# Fitting a minibinder to a UPF0175 family protein

The surface this binder covers is a stretch of helices and loops where tyrosines and leucines lie among charged side chains. It belongs to a UPF0175 family protein from *Paracidobacterium acidisoli*.

Target sequence: MRIELDLPDDIAQALQSADLPRTAVDAIALEGYRSGKLGRGQVQRLLGFSTPMQVDAFLKEHDVYLNYTMEEYEKDLATLERLRNKEAASTKRSA

The starting minibinder, 82 residues long: SNSEEEFKEFLNELVEKHPSVKPLAETIIKMLPSFSEEMLAVLLRILERLVDNYLNKNGGNISDEELKKILKEIIKIMEELQ

Co-folded model of the target and the binder:
């Protein structure tokens, strides 16, 4: 999938990035990891990193892995319970 | 499965850096086939995020005792799901 962004000139100038496409991909990776939609392996592939240590350094540099809260933990536990119930229901639909 | 392979890879990396957690990591590895791809992805997310909390708290480091606590919590969650 390819995406295209139109940035107003004042916003593009404020960012002052020599590599706006890379800056955008970095932001997607950071938010994807922060939200839990991407794992470390997916971030590694998206950003073209050769080693898992580069992912760790990247996340540390941007303070991303610092905010896993009790609320988010409890949400993840609830997701596991929902998946278990869904999968149990699917396997018990035999005639 | 892809999620099972990613989980094993992360656990092996933890054991390489923290040999004392090897028995706990092996226990988790034996449990992985009992879970779906979707469940393994969420379980791995929990593990990664709990480790990240300690790395941030400790300036990029995690102790053997902290890591054992996390792995025991993951095992407890997996047992309750079975």
């Amino acid at each position: 999938m390819r995406i295209e962004l139109d940035l107003p000139d004042d916003i593009a100038q404020a960012l002052q990035s020599a590599d706006l496409p890379r800056t955008a991909v970095d932001a997607i990776a950071l938010e994807g990891y922060r939200s839990g939609k991407l794992g470390r392996g997916q971030v590694q592939r998206l950003l073209g990193f050769s080693t898992p240590m580069q992912v760790d350094a990247f996340l540390k540099e941007h303070d991303v892995y610092l905010n896993y809260t009790m609320e988010e933990y409890e949400k993840d536990l609830a997701t596991l319970e929902r998946l278990r119930n869904k999968e149990a229901a699917s396997t018990k639909r035999s005639a | 499965s892809n999620s099972e392979e990613e989980f094993k890879e992360f656990l092996n990396e933890l054991v390489e850096k923290h040999p004392s957690v090897k028995p706990l990591a092996e226990t988790i590895i034996k449990m992985l086939p009992s879970f779906s791809e979707e469940m393994l992805a969420v379980l791995l997310r929990i593990l990664e995020r709990l480790v990240d909390n300690y790395l941030n708290k400790n300036g990029g480091n995690i102790s053997d005792e902290e890591l054992k606590k996390i792995l025991k919590e993951i095992i407890k969650i997996m047992e309750e799901l079975q």

The binder's third helix supplies most of the interface, with support from its first and fourth. All structures and effects on binding described here are computed estimates, untested by experiment. Each trial makes one or more replacements in the current lead, the best binder so far, and is judged against it.

## The first helix and the central contacts

Trial 1 makes E13Y in the first helix, where the binder's Glu13 sits near another negative charge, target Asp56. The binder bearing E13Y is predicted to stick to the target better than the starting design. Its tyrosine lies against target Pro52, Met53 and Asp56 and hydrogen-bonds to the aspartate, probably exchanging repulsion for useful contact. E13Y is carried forward.

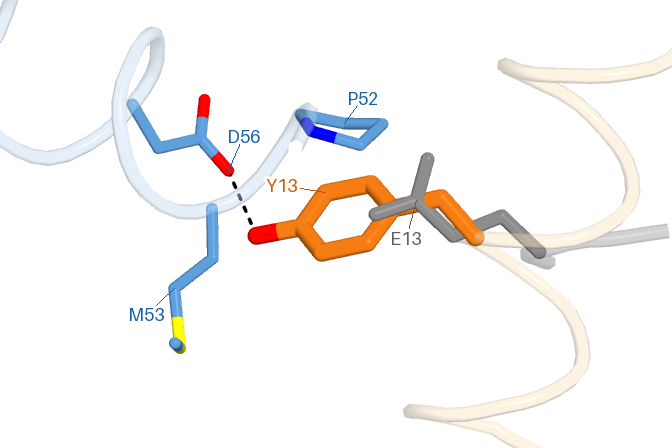
E13Y beside target Pro52, Met53 and Asp56, with the old side chain gray, the new one orange and target residues blue. Only one of the repeated predictions is pictured each time, with dashes for its possible hydrogen bonds; the text counts only contacts that most of the models share.

Trial 2 makes R49K in the third helix. Binder Arg49 touches target Tyr33, Leu66 and Tyr68 and hydrogen-bonds to the Tyr33 backbone. Compared with the current lead, R49K produces tighter predicted binding. Lysine gives up Tyr33 but takes over a salt bridge to target Asp76 from binder Arg45, suggesting a better-placed charge. R49K is kept.

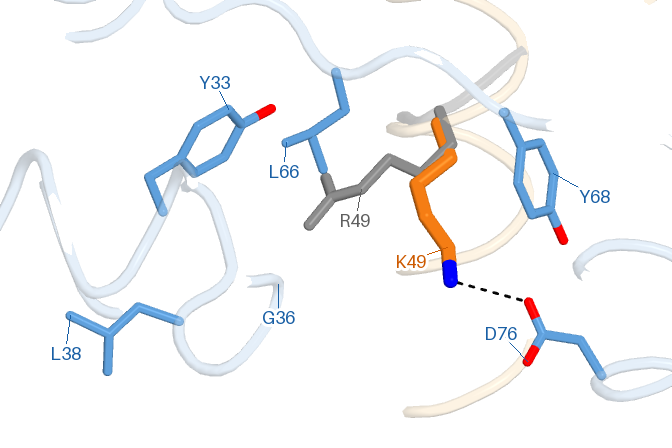
R49K among target Tyr33, Leu66, Tyr68 and Asp76.

Trial 3 tests L55R, replacing a third-helix leucine that rests on target Tyr65. The model suggests that L55R greatly hinders recognition of the target. Arginine keeps that contact and pairs with target Asp56, but also approaches target Arg40. Repulsion there, with contacts lost at binder Glu9 and Asn56, may outweigh the new salt bridge.

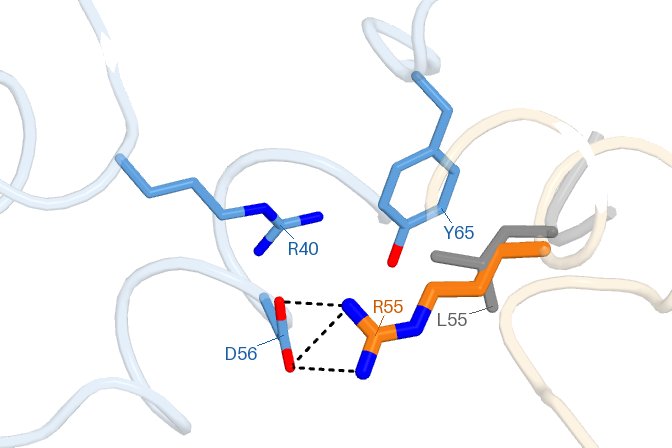
L55R near target Arg40, Asp56 and Tyr65.

## Along the target's helix from Tyr73 to Glu87

Trial 4 combines S36N/E38W/L43F. The binder's loop residue Ser36 hydrogen-bonds to target Glu87, while its third-helix Glu38 meets target Leu83 near Glu87, and its Leu43 meets target Leu80. Were the binder to take on all three, the expected result would be a loss of binding. The new residues keep the bond and the leucine contacts and remove a like-charge pairing, but binder Glu9 and Met39 lose contacts. No single replacement can be blamed.

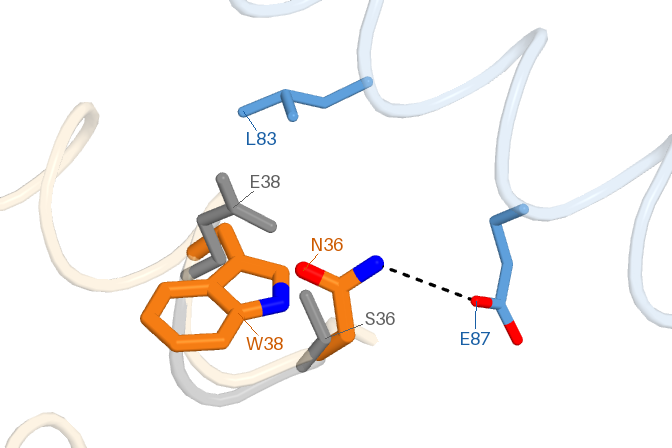
E38W and S36N beside target Leu83 and Glu87.

Trial 5 makes E73Y in the fourth helix, where binder Glu73 touches and hydrogen-bonds to target Tyr73. The computed outcome is a large loss of binding. Tyrosine preserves both interactions, so the local contacts do not explain the drop, although binder Glu9 disengages elsewhere.

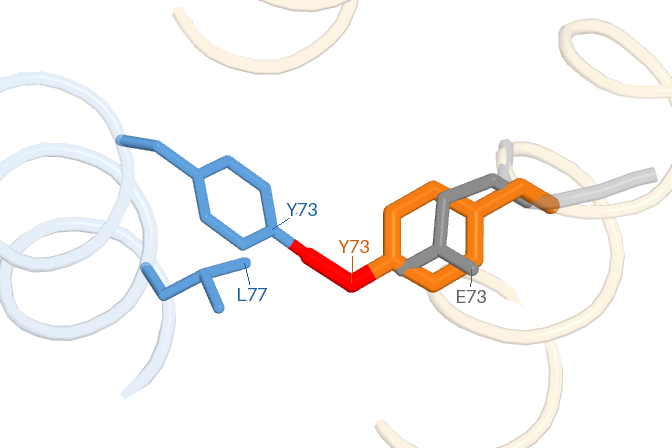
E73Y next to target Tyr73 and Leu77.

## Around target Arg40 and the tyrosines

Trial 6 applies E48Y/K49R/D52Y to the third helix. Binder Glu48 hydrogen-bonds to the backbone of target Arg40, and binder Lys49 pairs with target Asp76. Binder Asp52 forms a salt bridge with target Arg40 and hydrogen bonds with Tyr33 and the Leu66 backbone. As modeled, this variant may well bind far less tightly than the current lead. The restored arginine still reaches Asp76, and binder Tyr48 bonds to Arg40, but binder Tyr52 only touches target Tyr65. Losing the aspartate's polar network is a plausible cause, though it is not isolated here.

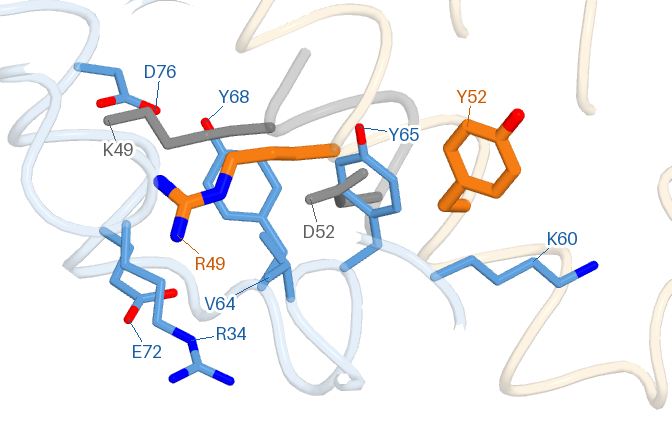
K49R and D52Y with target residues including Tyr65, Tyr68, Glu72 and Asp76.

Trial 7 combines F10M/Y13L/E73Y. Binder Phe10 leans on target Arg40, binder Tyr13 covers target Pro52, Met53 and Asp56, and binder Glu73 bonds to target Tyr73. The binder bearing these replacements is predicted to stick far worse than the current lead. It cannot be placed reliably on the target, so its contacts are unknown. E73Y is already unfavorable alone, leaving the effect of the other two uncertain.

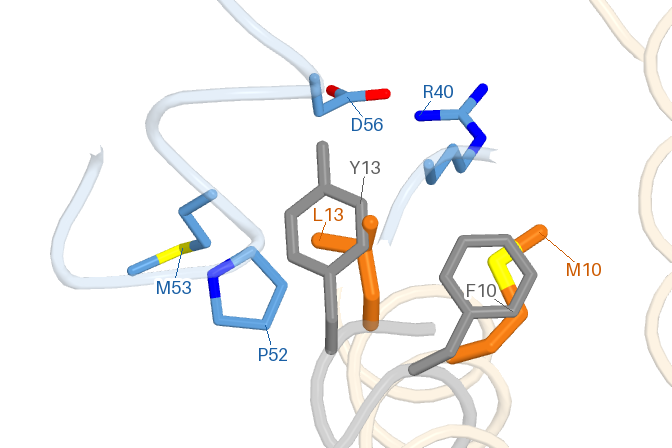
Y13L and F10M with target Arg40, Pro52, Met53 and Asp56.

Trial 8 tests E73L at the same glutamate facing target Tyr73. Compared with the current lead, it produces much looser predicted binding. Leucine touches the ring without a hydrogen bond, and binder Lys49 loses its salt bridge. Since tyrosine keeps a hydrogen bond and also fares badly, glutamate's charge or shape may be what matters.

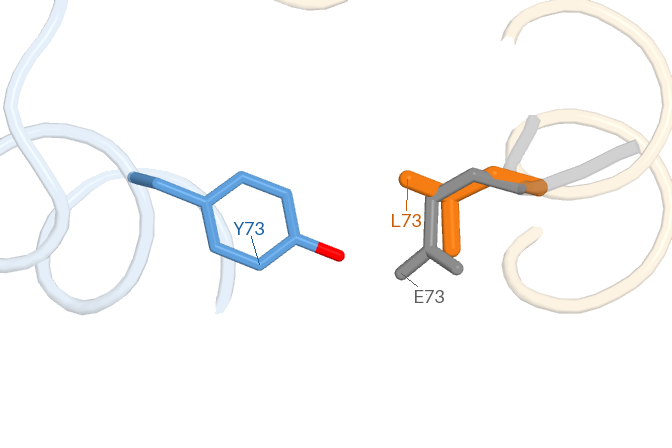
E73L facing target Tyr73.

Trial 9 reverses a third-helix charge with R45E, where binder Arg45 lies against target Gly39. The model suggests that R45E severely hinders recognition. Glutamate finds no lasting partner, and binder Glu9 and Asn56 lose hydrogen bonds. An acid is probably ill suited to a position within reach of target Asp76.

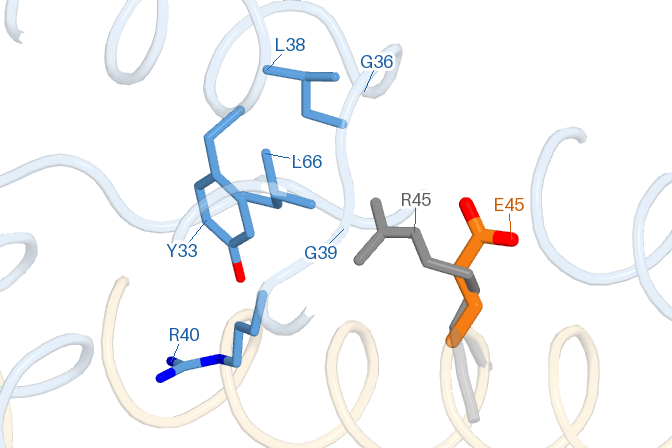
R45E near target Gly36, Leu38, Gly39 and Arg40.

## The binder's loop and third helix

Trial 10 makes S36D, replacing the loop serine that hydrogen-bonds to target Glu87. Were the binder to take on S36D, the expected result would be essentially no change in binding. Aspartate loses the bond and brings like charges together, which suggests that this peripheral bond contributes little. Serine stays.

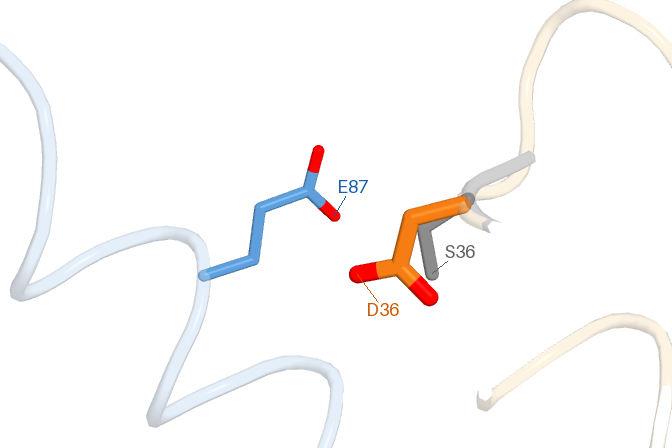
S36D beside target Glu87.

Trial 11 tests K49H at the lysine that touches target Leu66 and Tyr68 and pairs with Asp76. The predicted outcome is a large loss of binding. Histidine retains the nonpolar contacts, but the salt bridge reverts to binder Arg45. Being shorter and mostly neutral, histidine probably cannot serve both roles.

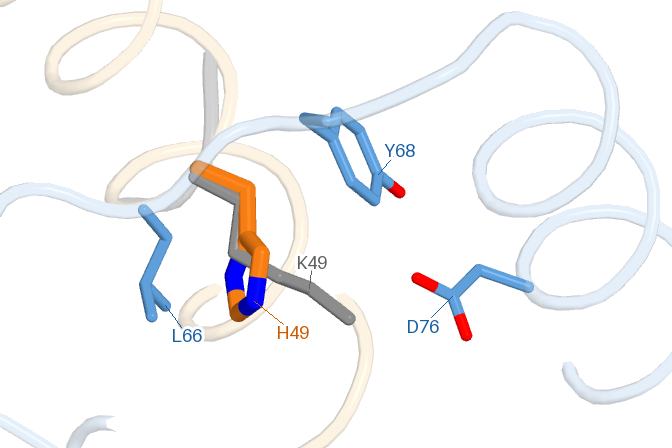
K49H among target Leu66, Tyr68 and Asp76.

Trial 12 combines E48W/L50W/N53T. Binder Glu48 holds the backbone of target Arg40, while binder Leu50 and Asn53 touch target Tyr68. By prediction, this variant may well bind much less tightly than the current lead. Binder Trp48 turns to target Tyr33 and Leu66, binder Trp50 adds target Tyr73, and the threonine keeps only asparagine's hydrogen bond to the Tyr68 backbone. Two bulky rings may disturb a close fit, but the effects cannot be separated.

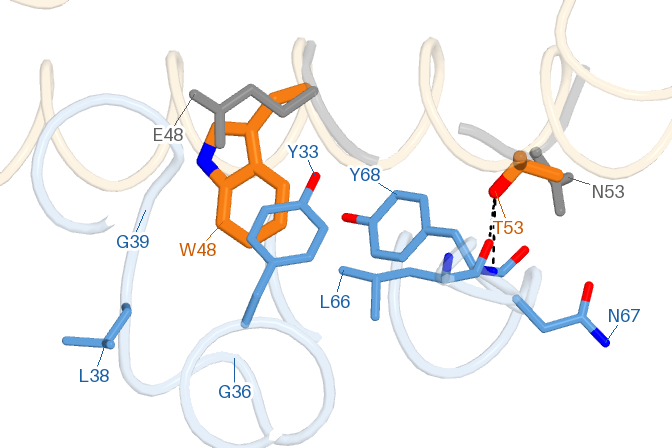
E48W and N53T with target residues including Tyr33, Leu66 and Tyr68.

Trial 13 makes D52L, replacing the aspartate that links target Tyr33, Arg40 and the Leu66 backbone. The binder bearing D52L is predicted to stick far worse than the current lead. Leucine merely rests against Tyr33. It is roughly aspartate's size, so the missing polar interactions are the likely reason.

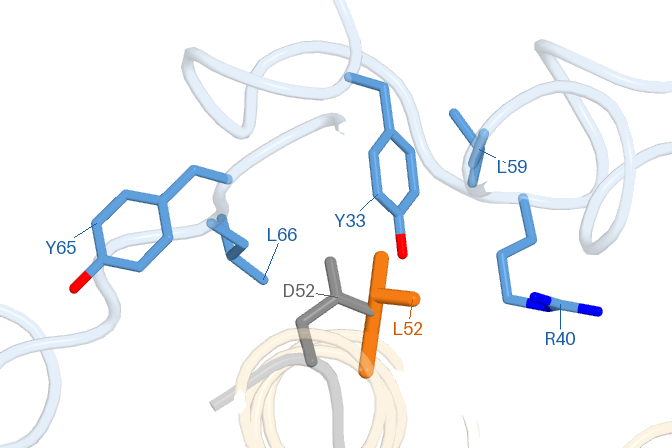
D52L among target Tyr33, Arg40, Tyr65 and Leu66.

## The edges of the interface

Trial 14 makes E80H in the fourth helix, where the backbone of binder Glu80 hydrogen-bonds to target Arg84. Compared with the current lead, E80H produces about equivalent predicted binding. The backbone bond survives, and histidine adds a bond to target Glu81 that may be too exposed to matter. The replacement is not kept.

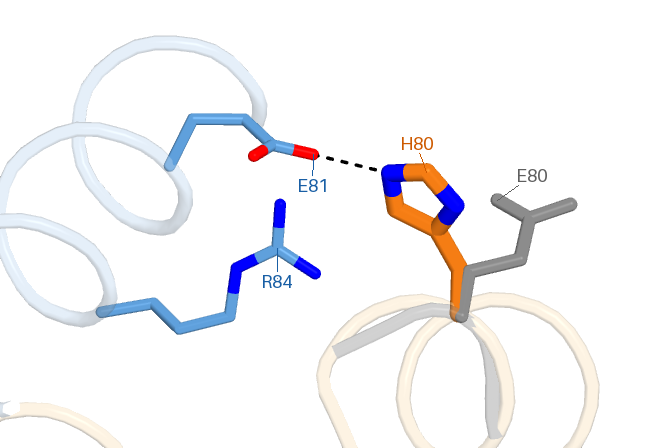
E80H beside target Glu81 and Arg84.

Trial 15 tests S36V at the serine bonded to target Glu87. The model suggests that S36V hinders recognition. Valine touches Glu87 without bonding, and binder Glu9 loses its contacts. Because aspartate also forfeits the bond at no apparent cost, valine's branched, nonpolar side chain may simply suit this loop poorly.

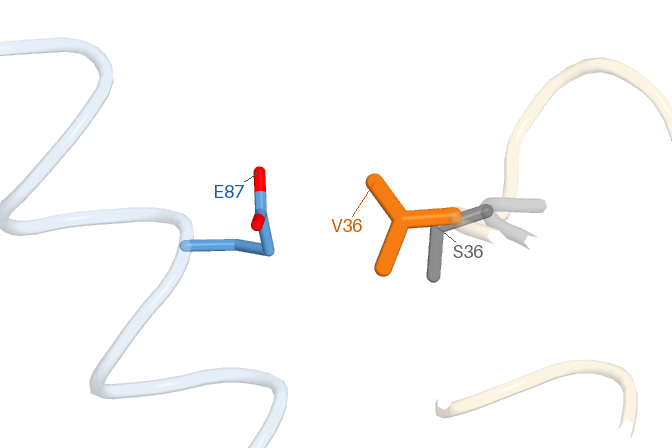
S36V next to target Glu87.

Trial 16 makes N2Y at the start of the first helix, where binder Asn2 only grazes target Arg45. Were the binder to adopt N2Y, no real change in binding would be expected. The ring settles against that arginine, but contact at this fringe seems to add little. Asparagine stays.

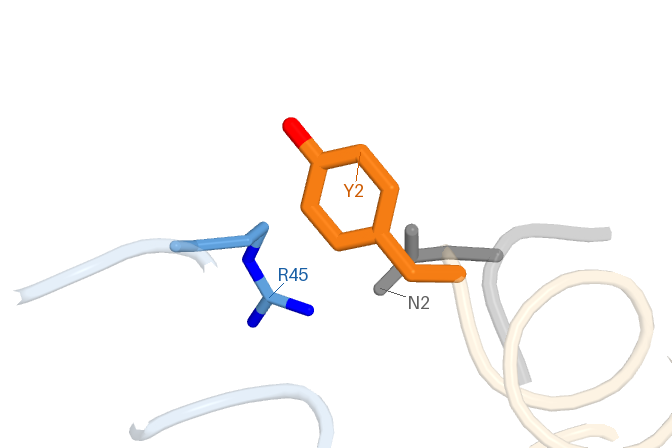
N2Y beside target Arg45.

## The target's Arg40 helix and Tyr65 loop

Trial 17 combines E6D/E9Q/N56L. In the binder's first helix, Glu6 pairs with target Arg45, and Glu9 bonds to target Gln44 and touches Pro52. Its third-helix Asn56 hydrogen-bonds along target Tyr65, Leu66 and Asn67. The predicted outcome is a gain in binding. Aspartate keeps the salt bridge and adds target Gly41, glutamine preserves its predecessor's contacts, and leucine rests on Asn67 without hydrogen bonds. Binder Arg45, Glu48 and Asp52 gain contacts, while binder Tyr13 loses its hydrogen bond. Closer seating of the third helix may explain the gain, though no single replacement can be credited. All three are carried forward.

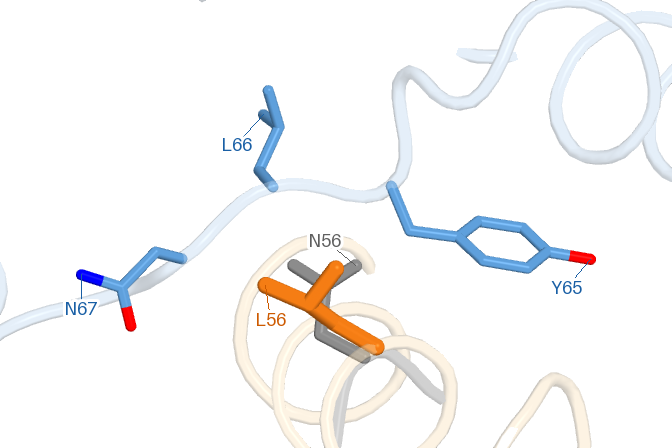
N56L alongside target Tyr65, Leu66 and Asn67.

Trial 18 applies F10S/D52E/I77T. Binder Phe10 touches target Arg40, binder Asp52 holds its polar network, and the fourth helix's Ile77 meets target Tyr73 and Leu77. As modeled, this variant may well bind far less tightly than the current lead. Serine makes no persistent contact, and threonine only brushes the target. Glutamate retains target Tyr33 and Arg40 but loses Leu66. Reduced nonpolar contact and an overlong acid could both contribute.

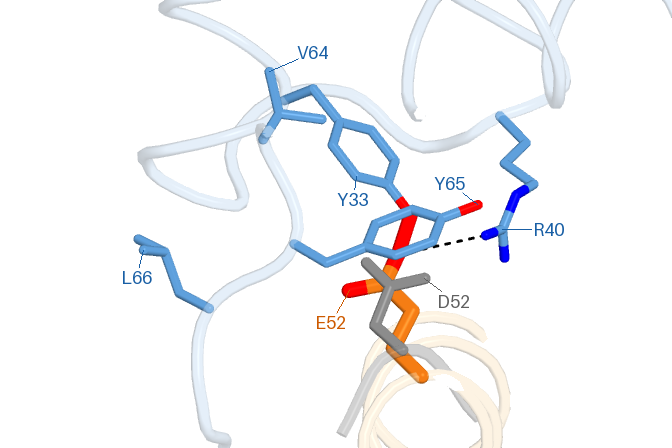
D52E among target Tyr33, Arg40, Tyr65 and Leu66.

## The interface as a whole

The best design comes from trial 17. It carries E6D/E9Q/E13Y/R49K/N56L and is predicted to bind far better than the start.

Its sequence: SNSEEDFKQFLNYLVEKHPSVKPLAETIIKMLPSFSEEMLAVLLRILEKLVDNYLLKNGGNISDEELKKILKEIIKIMEELQ

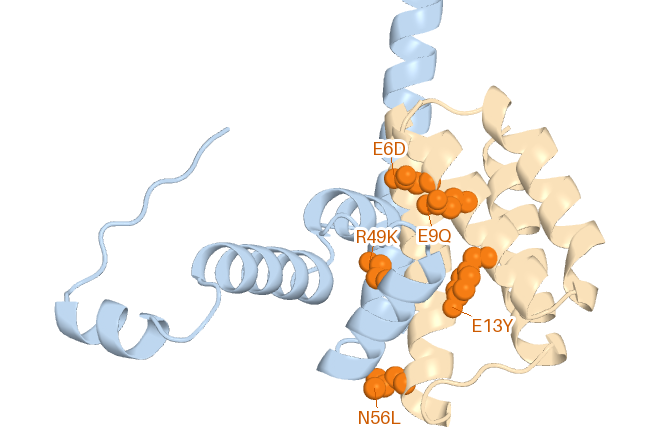
The final complex, with the target pale blue, the binder pale orange and side chains that differ from the start as orange spheres.

The predictions favor precisely placed charges on the binder's third helix. Position 52 suits a short acid joining target Tyr33, Arg40 and Leu66. Position 49 suits a lysine that crosses target Leu66 and Tyr68 to reach Asp76, and position 45 suits arginine over glutamate. On the flanking helices, they favor Tyr13 against the target's Pro52 and Met53 patch, and Glu73 opposite target Tyr73.

Binder Asp6, Gln9 and Leu56 are favored as a group. Binder Phe10, Glu48, Leu50 and Ile77 appear worth keeping, although they are changed only in combinations. Binder positions 2 and 80 tolerate the replacements tried, and position 36 accepts serine or aspartate better than valine.

The models argue against an acid at binder position 13 or 45, arginine at 55, uncharged replacements at 49, 52 or 73, and several new bulky rings in the central helix. An added contact is no guarantee of tighter predicted binding, especially when it comes at the cost of existing ones.